# Side-chain replacements in a nanobody against a bacterial polyketide cyclase

The target, a bacterial polyketide cyclase: MPNVRLEENKQTVLAFYQAAINDKDHDAASKLLDHHYVQHNPRIADGLEGFREFVETLKADFPHLRAEVKRIFAEGDHVIAHVHGVRVPGGPETAIVDIFRLEEGRIAEHWDVMQQVPDEARNQNGMF

The starting nanobody: EVQLVESGGGLVQPGGSLRLSCAASGFLLSYHAMSWVRQAPGKGLEWIGRIDKSGDTDYNPSLKSLVTISRDNSKNTLYLQMNSLRAEDTATYYCAKELHDIMGDPEERGKLAYWGQGTTVTVSS

The predicted pose of the binder on its target:
């Protein structure tokens, strides 16, 4: 089926969020990454070493951070996810769009944009 | 869990030297920026200086000639070397860990989120 690769890629990214962010399990999450992993978030160091530092930072500074994927799309070898990040229940919230490129079933490259959910809004629809 | 335990405080004579230690657990010092802060009796907090994850230091200009911050990543320990101590250096000395701003939140940049219990230095004849 033409869509099987797209669905498999989406499932890999969903598993990555669970392992890396929600479980903060570097070993499990690294198995989903390509050996030559490339990071474009300027606050995170490049490569697998940068990914290790990122997970250690989550455990130290954001131990309760959870990611909830609101929408996920796949096209070609890319996956795009709209994500709700919550640092603690009732605490600061972040709207995130992540873009991943996968190569042979592994996450090879990552980009993101982030926006803090503001206290005031001109509509009542929320950001998710 | 992040924990910071300062040690090495005590009584020292004016003109003397002292090295304080800050043992860190629950995180690796090599990934984080750290600061030393002191509070003299009855006074507010005074920032002494910081060491970033690259090992670069930055000091309070009024204290720069008297202090040196260093670390030993293999022991996960931060140090504050103090020389030519004066009575006004009597204080409780704290190490503190900066929050790593992975979210790009300006309000969190440089925030000292985790503190030790402090070690007391008394400079007296």
């Amino acid at each position: 089926m033409p869509n099987v690769r797209l669905e498999e890629n989406k499932q890999t990214v969903l598993a990555f969020y669970q392992a890396a962010i929600n479980d903060k399990d570097h070993d499990a999450a690294s198995k989903l990454l390509d050996h030559h992993y490339v990071q474009h978030n300027p606050r995170i160091a490049d490569g697998l070493e940068g990914f290790r530092e990122f997970v250690e930072t989550l455990k130290a500074d954001f131990p309760h951070l959870r990611a909830e994927v609101k929408r996920i799309f796949a096209e070609g070898d890319h996956v795009i996810a709209h994500v709700h990040g919550v640092r603690v229940p009732g605490g600061p919230e972040t709207a995130i769009v992540d873009i991943f490129r996968l190569e042979e079933g592994r996450i090879a490259e990552h980009w993101d944009v982030m926006q803090q959910v503001p206290d005031e809004a001109r509509n009542q629809n929320g950001m998710f | 869990e992040v924990q910071l335990v300062e040690s090495g405080g005590g009584l020292v004579q004016p003109g003397g030297s002292l090295r304080l230690s800050c043992a860190a657990s629950g995180f690796l010092l090599s990934y984080h920026a750290m600061s030393w802060v002191r509070q003299a009796p009855g006074k507010g907090l005074e920032w002494i200086g910081r060491i970033d994850k690259s090992g670069d230091t930055d000091y309070n200009p009024s204290l720069k000639s008297l202090v040196t911050i260093s670390r030993d990543n293999s022991k996960n320990t931060l140090y504050l070397q103090m020389n030519s101590l004066r009575a006004e250096d009597t204080a409780t000395y704290y190490c503190a860990k900066e929050l790593h701003d992975i979210m790009g939140d300006p309000e969190e940049r440089g925030k000292l989120a985790y503190w030790g219990q402090g070690t007391t230095v008394t400079v007296s004849s």

The target site combines an acidic helical surface (Glu49, Glu53, Glu56, Asp61) with a hydrophobic patch (Phe54, Phe62, Leu65) near Arg87. The binder's CDR1 and CDR2 loops face the glutamates, while CDR3 reaches Asp61 and the patch. Numbering is sequential along each chain and follows no antibody scheme.

All structures and binding outcomes here come from computational prediction rather than measurement. Each design is compared with the template, the best design so far. Replacements are always in the binder, and target residues are marked as such.

## Lys97→Asp

What happens when this CDR3 charge is reversed?

The replacement is predicted to impair binding. Lys97 forms a salt bridge with target Asp61, so aspartate probably turns attraction into repulsion. The variant cannot be placed confidently on the target.

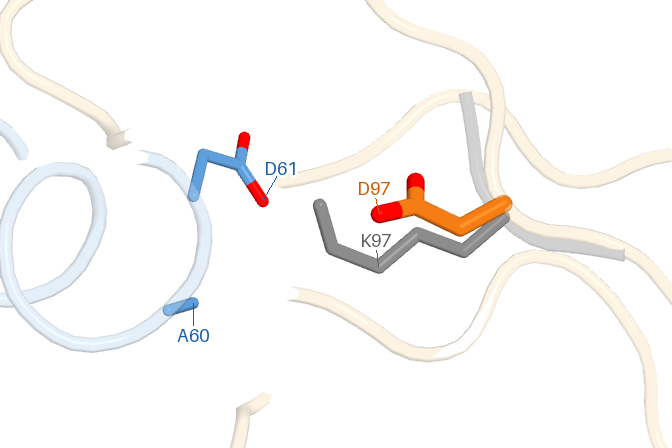
Lys97→Asp overlaid on the template's pose, with the old side chain gray, the new one orange, and target Ala60 and Asp61 blue. Each close-up shows one of several predicted models, with close polar atoms joined by dashes; only those that persist from model to model count as bonds in the text.

## Lys53→Ser

How does a small, neutral residue fare here in CDR2?

It comes out behind in the prediction, with an uncertain binding pose. Serine has neither the charge nor the reach to reproduce lysine's salt bridge with target Glu53.

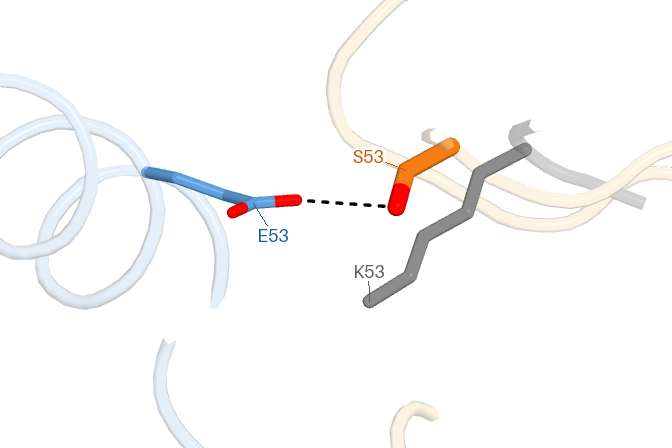
Lys53→Ser beside target Glu53.

## Tyr31→Arg

What does a positive charge do opposite the target's glutamates?

The modelled interaction gets weaker. In CDR1, Tyr31 hydrogen-bonds to target Glu49 and rests against target Glu53 and Glu56. Arginine yields no reliable pose, suggesting that complementary charge cannot substitute for the ring and its hydroxyl.

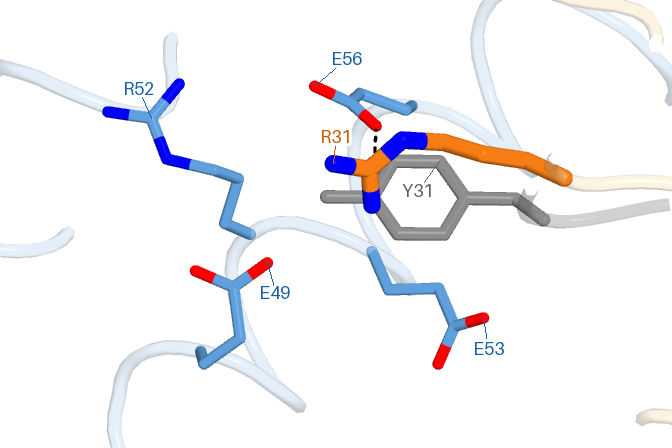
Tyr31→Arg with target Glu49, Arg52, Glu53 and Glu56.

## Gly26→Leu + Lys97→Arg + Leu99→Phe + Asp105→Leu

What follows from enlarging these four side chains?

Predicted binding is reduced. In the template, Gly26 only grazes target Ala60, Leu99 lies against target Asp61 and Phe62, and Lys97 and Asp105 pair with target Asp61 and Arg87, respectively. Leucine cannot keep that last salt bridge, but the new pose is uncertain and no single replacement can be blamed.

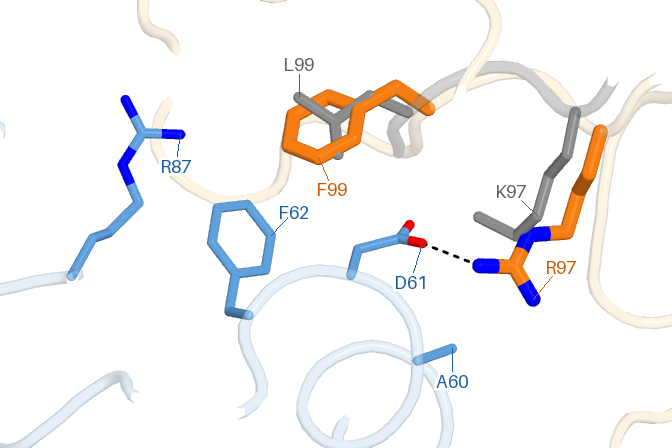
Leu99→Phe and Lys97→Arg with target Ala60, Asp61, Phe62 and Arg87.

## Lys111→Ile

Does a hydrophobic residue late in CDR3 make a difference?

It is predicted to improve binding greatly, and this design becomes the template. Neither residue touches the target consistently. Elsewhere, Ile102 gains contact with target Ile44 and Thr57, and the Met103 backbone hydrogen-bonds to target Gln116, while Lys53 loses its salt bridge. The effect may be indirect, through the shape of the loop.

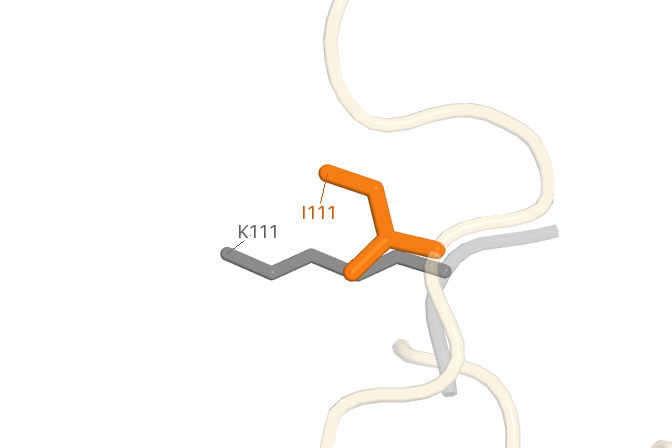
Lys111→Ile, with no target residue near enough to draw.

## His100→Tyr

How is a larger ring received at position 100?

This design falls behind the template in the prediction. His100 touches target Thr57 and hydrogen-bonds through its backbone to target Asp61. Tyrosine keeps both contacts, adds packing against target Phe54, Asp61 and Phe62, and bonds to the backbone of target Arg43. However, Ile102 loses target Ile44, Phe54 and Thr57, so the ring may be displacing a more useful neighbor.

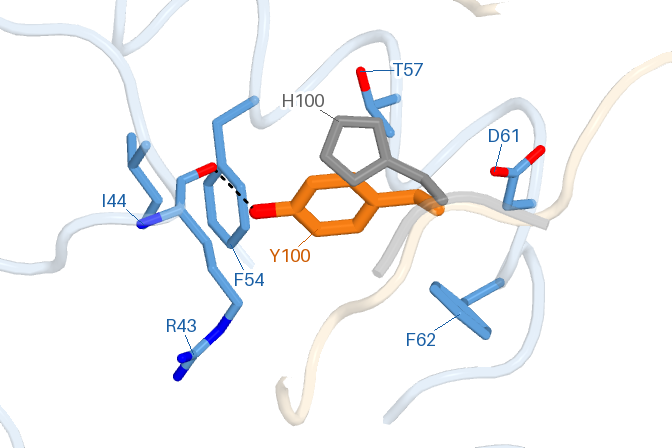
His100→Tyr with target Arg43, Phe54, Thr57, Asp61 and Phe62.

## Tyr31→Arg + His32→Trp + Lys97→Arg + Tyr114→Arg

What do three arginines and a tryptophan do together?

The modelled interaction gets much weaker, and no dependable pose emerges. Besides altering Tyr31 and Lys97, the design replaces His32, which leans on target Thr57, and Tyr114, which hydrogen-bonds to the backbone of target Ala60. Extra positive charge seems insufficient for this acidic surface.

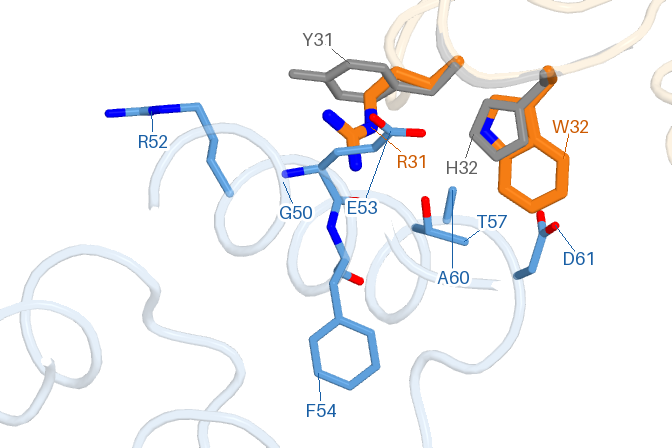
Tyr31→Arg and His32→Trp overlaid on the template's pose, near target Arg52, Glu53, Thr57 and Ala60.

## Tyr31→Arg with Ile111 present

How does this arginine fare alone on the current template?

Predicted binding drops sharply. The complex is again uncertain, and the likely cost is again tyrosine's hydrogen bond and packing among the target's glutamates.

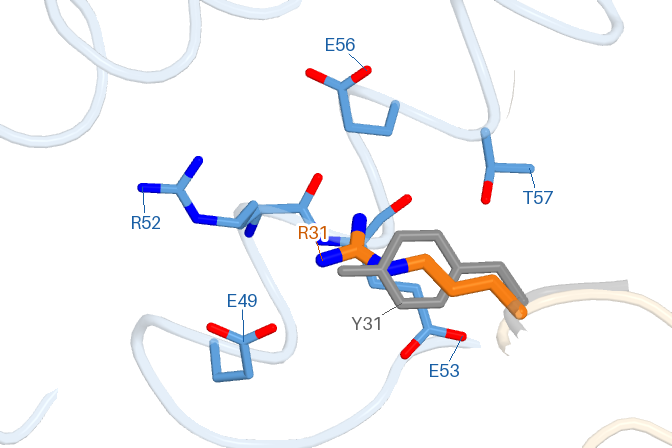
Tyr31→Arg overlaid on the template's pose, near target Glu49, Glu53 and Glu56.

## His32→Gly + His100→Trp + Ile102→Asp + Tyr114→Leu

What if size and charge change across both CDR1 and CDR3?

The design comes out far behind in the prediction, without a trustworthy pose. Ile102 ordinarily sits among target Ile44, Phe54, Thr57 and Phe62, largely nonpolar surroundings where burying aspartate should be costly. Removing the His32 side chain or enlarging position 100 could also contribute.

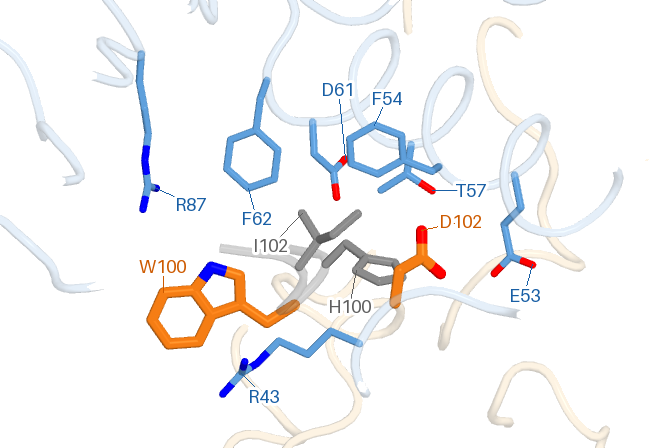
His100→Trp and Ile102→Asp overlaid on the template's pose, near target Phe54, Thr57, Asp61 and Phe62.

## Ile102→Leu + Met103→Phe + Gly104→Pro + Glu107→Pro

How does CDR3 respond to two hydrophobic swaps and two prolines?

Together they are predicted to impair binding severely. In the template, Ile102 and Met103 cover the hydrophobic patch, while Gly104 and Glu107 make little contact. Prolines restrict the backbone and might distort the loop, but the pose is unresolved and the four effects cannot be separated.

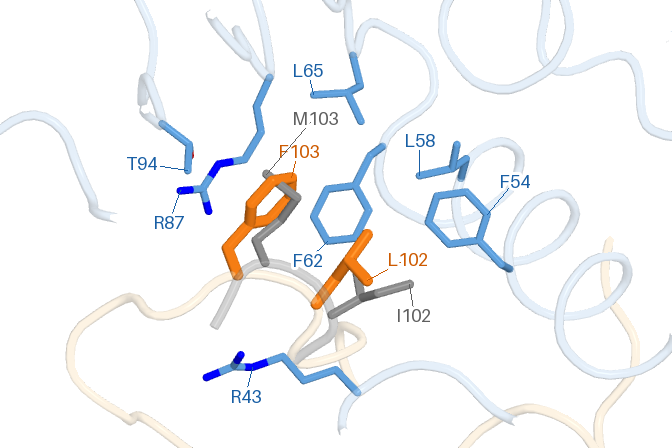
Met103→Phe and Ile102→Leu with target Phe54, Phe62, Leu65 and Arg87.

## His100→Ser

What does a smaller residue do at position 100?

The modelled interaction gets stronger, and Ser100 joins Ile111 in the template. Serine gives up contact with target Thr57 but keeps the backbone hydrogen bond to target Asp61. Ile102 trades target Ile44 for target Leu58, and Lys53 regains its salt bridge. Considered alongside tyrosine, this suggests that a small side chain lets its neighbors settle better.

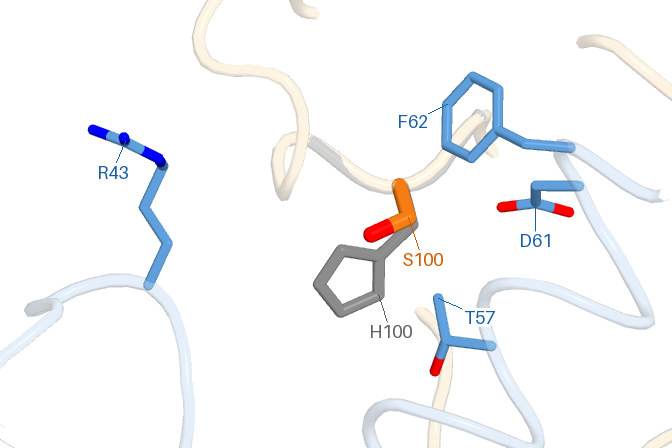
His100→Ser with target Arg43, Thr57, Asp61 and Phe62.

## Leu28→Arg + Met103→Phe + Ile111→Lys + Tyr114→Asn

What happens when Lys111 returns alongside three other replacements?

The combination comes out ahead in the prediction, and all four are carried forward. Unlike Leu28, which has no steady contact, Arg28 forms a salt bridge with target Glu56, though it approaches the like-charged target Arg52. Phe103 keeps methionine's contacts with target Phe62, Leu65, Arg87 and Gln116 and adds target Thr94.

Asn114 loses the hydrogen bond to target Ala60, and Lys111 makes no lasting contact. Elsewhere, Ser100 gains another hydrogen bond to target Asp61, and Asp105 pairs with target Arg87. The credit belongs to the set as a whole.

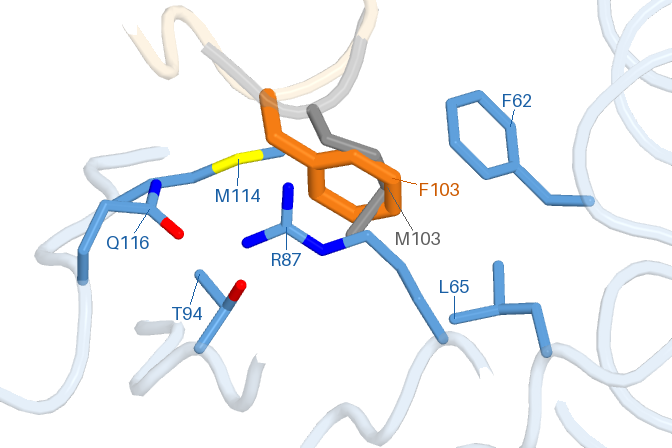
Met103→Phe with target Phe62, Leu65, Arg87, Thr94 and Gln116.

## Phe103→Tyr

Does adding a hydroxyl to this ring matter?

Predicted binding is reduced. Tyrosine reaches target Ile96 and Met114 but loses the contact with target Arg87 and the backbone bond to target Gln116. The Asp105 salt bridge also disappears. Accommodating a polar group in this hydrophobic patch may shift the loop.

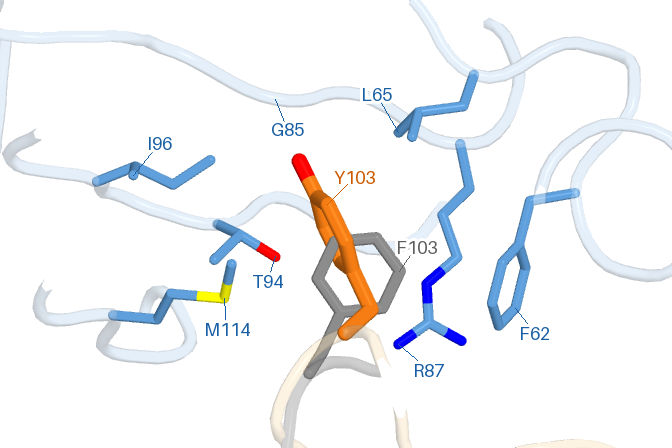
Phe103→Tyr with target Phe62, Leu65, Arg87, Ile96 and Met114.

## Arg28→Thr + His32→Phe + Ile102→Tyr + Gly104→Phe

How do a threonine and three aromatic replacements fare?

They finish far behind in the prediction. Thr28 loses the salt bridge to target Glu56. Phe32 adds target Ala60, Phe104 lies against target Arg43, and Tyr102 exchanges target Thr57 and Phe62 for target Ile44 and Met114. Phe103 loses its backbone bond and Glu108 its packing, hinting that the added bulk unseats CDR3, though no cause is isolated.

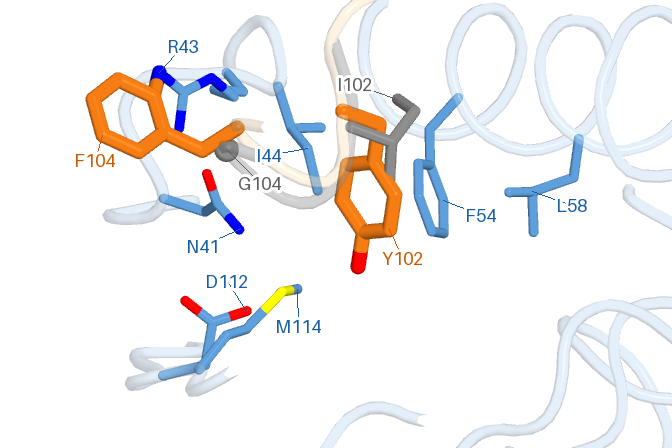
Ile102→Tyr and Gly104→Phe with target Arg43, Ile44, Phe54 and Met114.

## Tyr31→Pro

What does proline do in CDR1?

The modelled interaction becomes far weaker. Proline merely brushes target Glu53, losing tyrosine's hydrogen bond to target Glu49 and its contact with target Glu56. Arg28's packing and Lys53's salt bridge go too, so Tyr31 may help position this whole side of the interface.

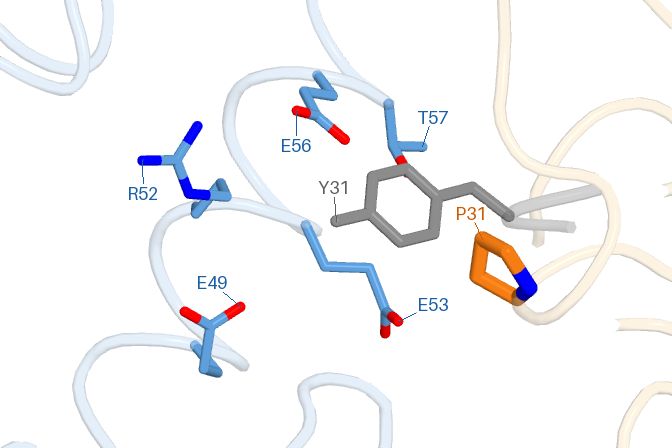
Tyr31→Pro with target Glu49, Glu53 and Glu56.

## Leu99→Asn

What if this leucine becomes a polar residue of similar size?

The change is predicted to impair binding greatly. Asparagine still touches target Asp61 but no longer target Phe62. His32 and Glu108 lose packing contacts, and Phe103 its backbone bond. Leucine's nonpolar contact probably steadies the surrounding loops.

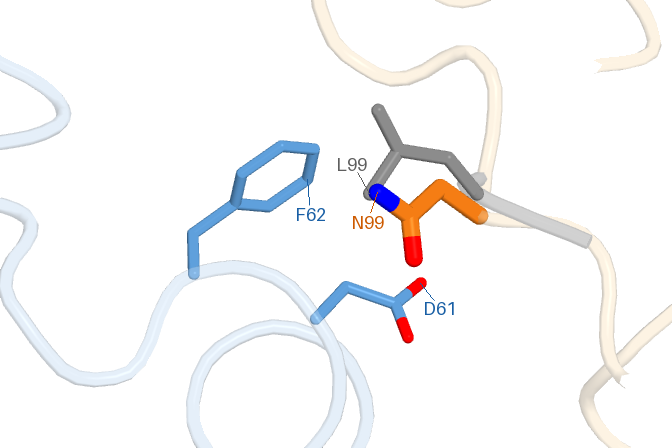
Leu99→Asn with target Asp61 and Phe62.

## What does this target want from a binder?

The best design carries Leu28→Arg + His100→Ser + Met103→Phe + Tyr114→Asn and comes out far ahead of the start in the prediction, with a confidently modelled interface.

Its sequence: EVQLVESGGGLVQPGGSLRLSCAASGFRLSYHAMSWVRQAPGKGLEWIGRIDKSGDTDYNPSLKSLVTISRDNSKNTLYLQMNSLRAEDTATYYCAKELSDIFGDPEERGKLANWGQGTTVTVSS

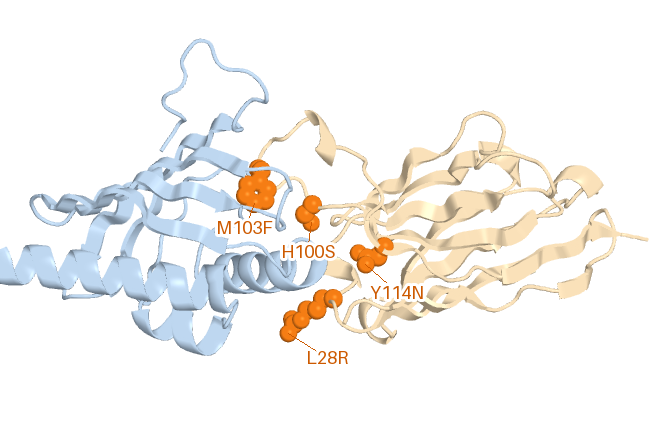
The final complex, with the target pale blue, the binder pale orange and side chains that differ from the start as orange spheres.

Along the acidic surface, the predictions favor tyrosine at binder position 31 and lysines at 53 and 97, facing target Glu53 and Asp61. Arg28 adds a salt bridge to target Glu56, although it was changed only in combinations.

At the hydrophobic patch, they favor nonpolar Leu99, Ile102 and Phe103 around target Phe62, with single replacements supporting positions 99 and 103. A small Ser100 suits target Asp61, while acidic Asp105 and Glu108 pair with target Arg87.

The predictions argue against arginine or proline at 31, an acid at 97, a large ring at 100, and added polarity at 99 or 103. Less certainly, they disfavor charge or bulk at 102 and prolines in CDR3. New contacts appear to help little when they cost neighboring residues their own.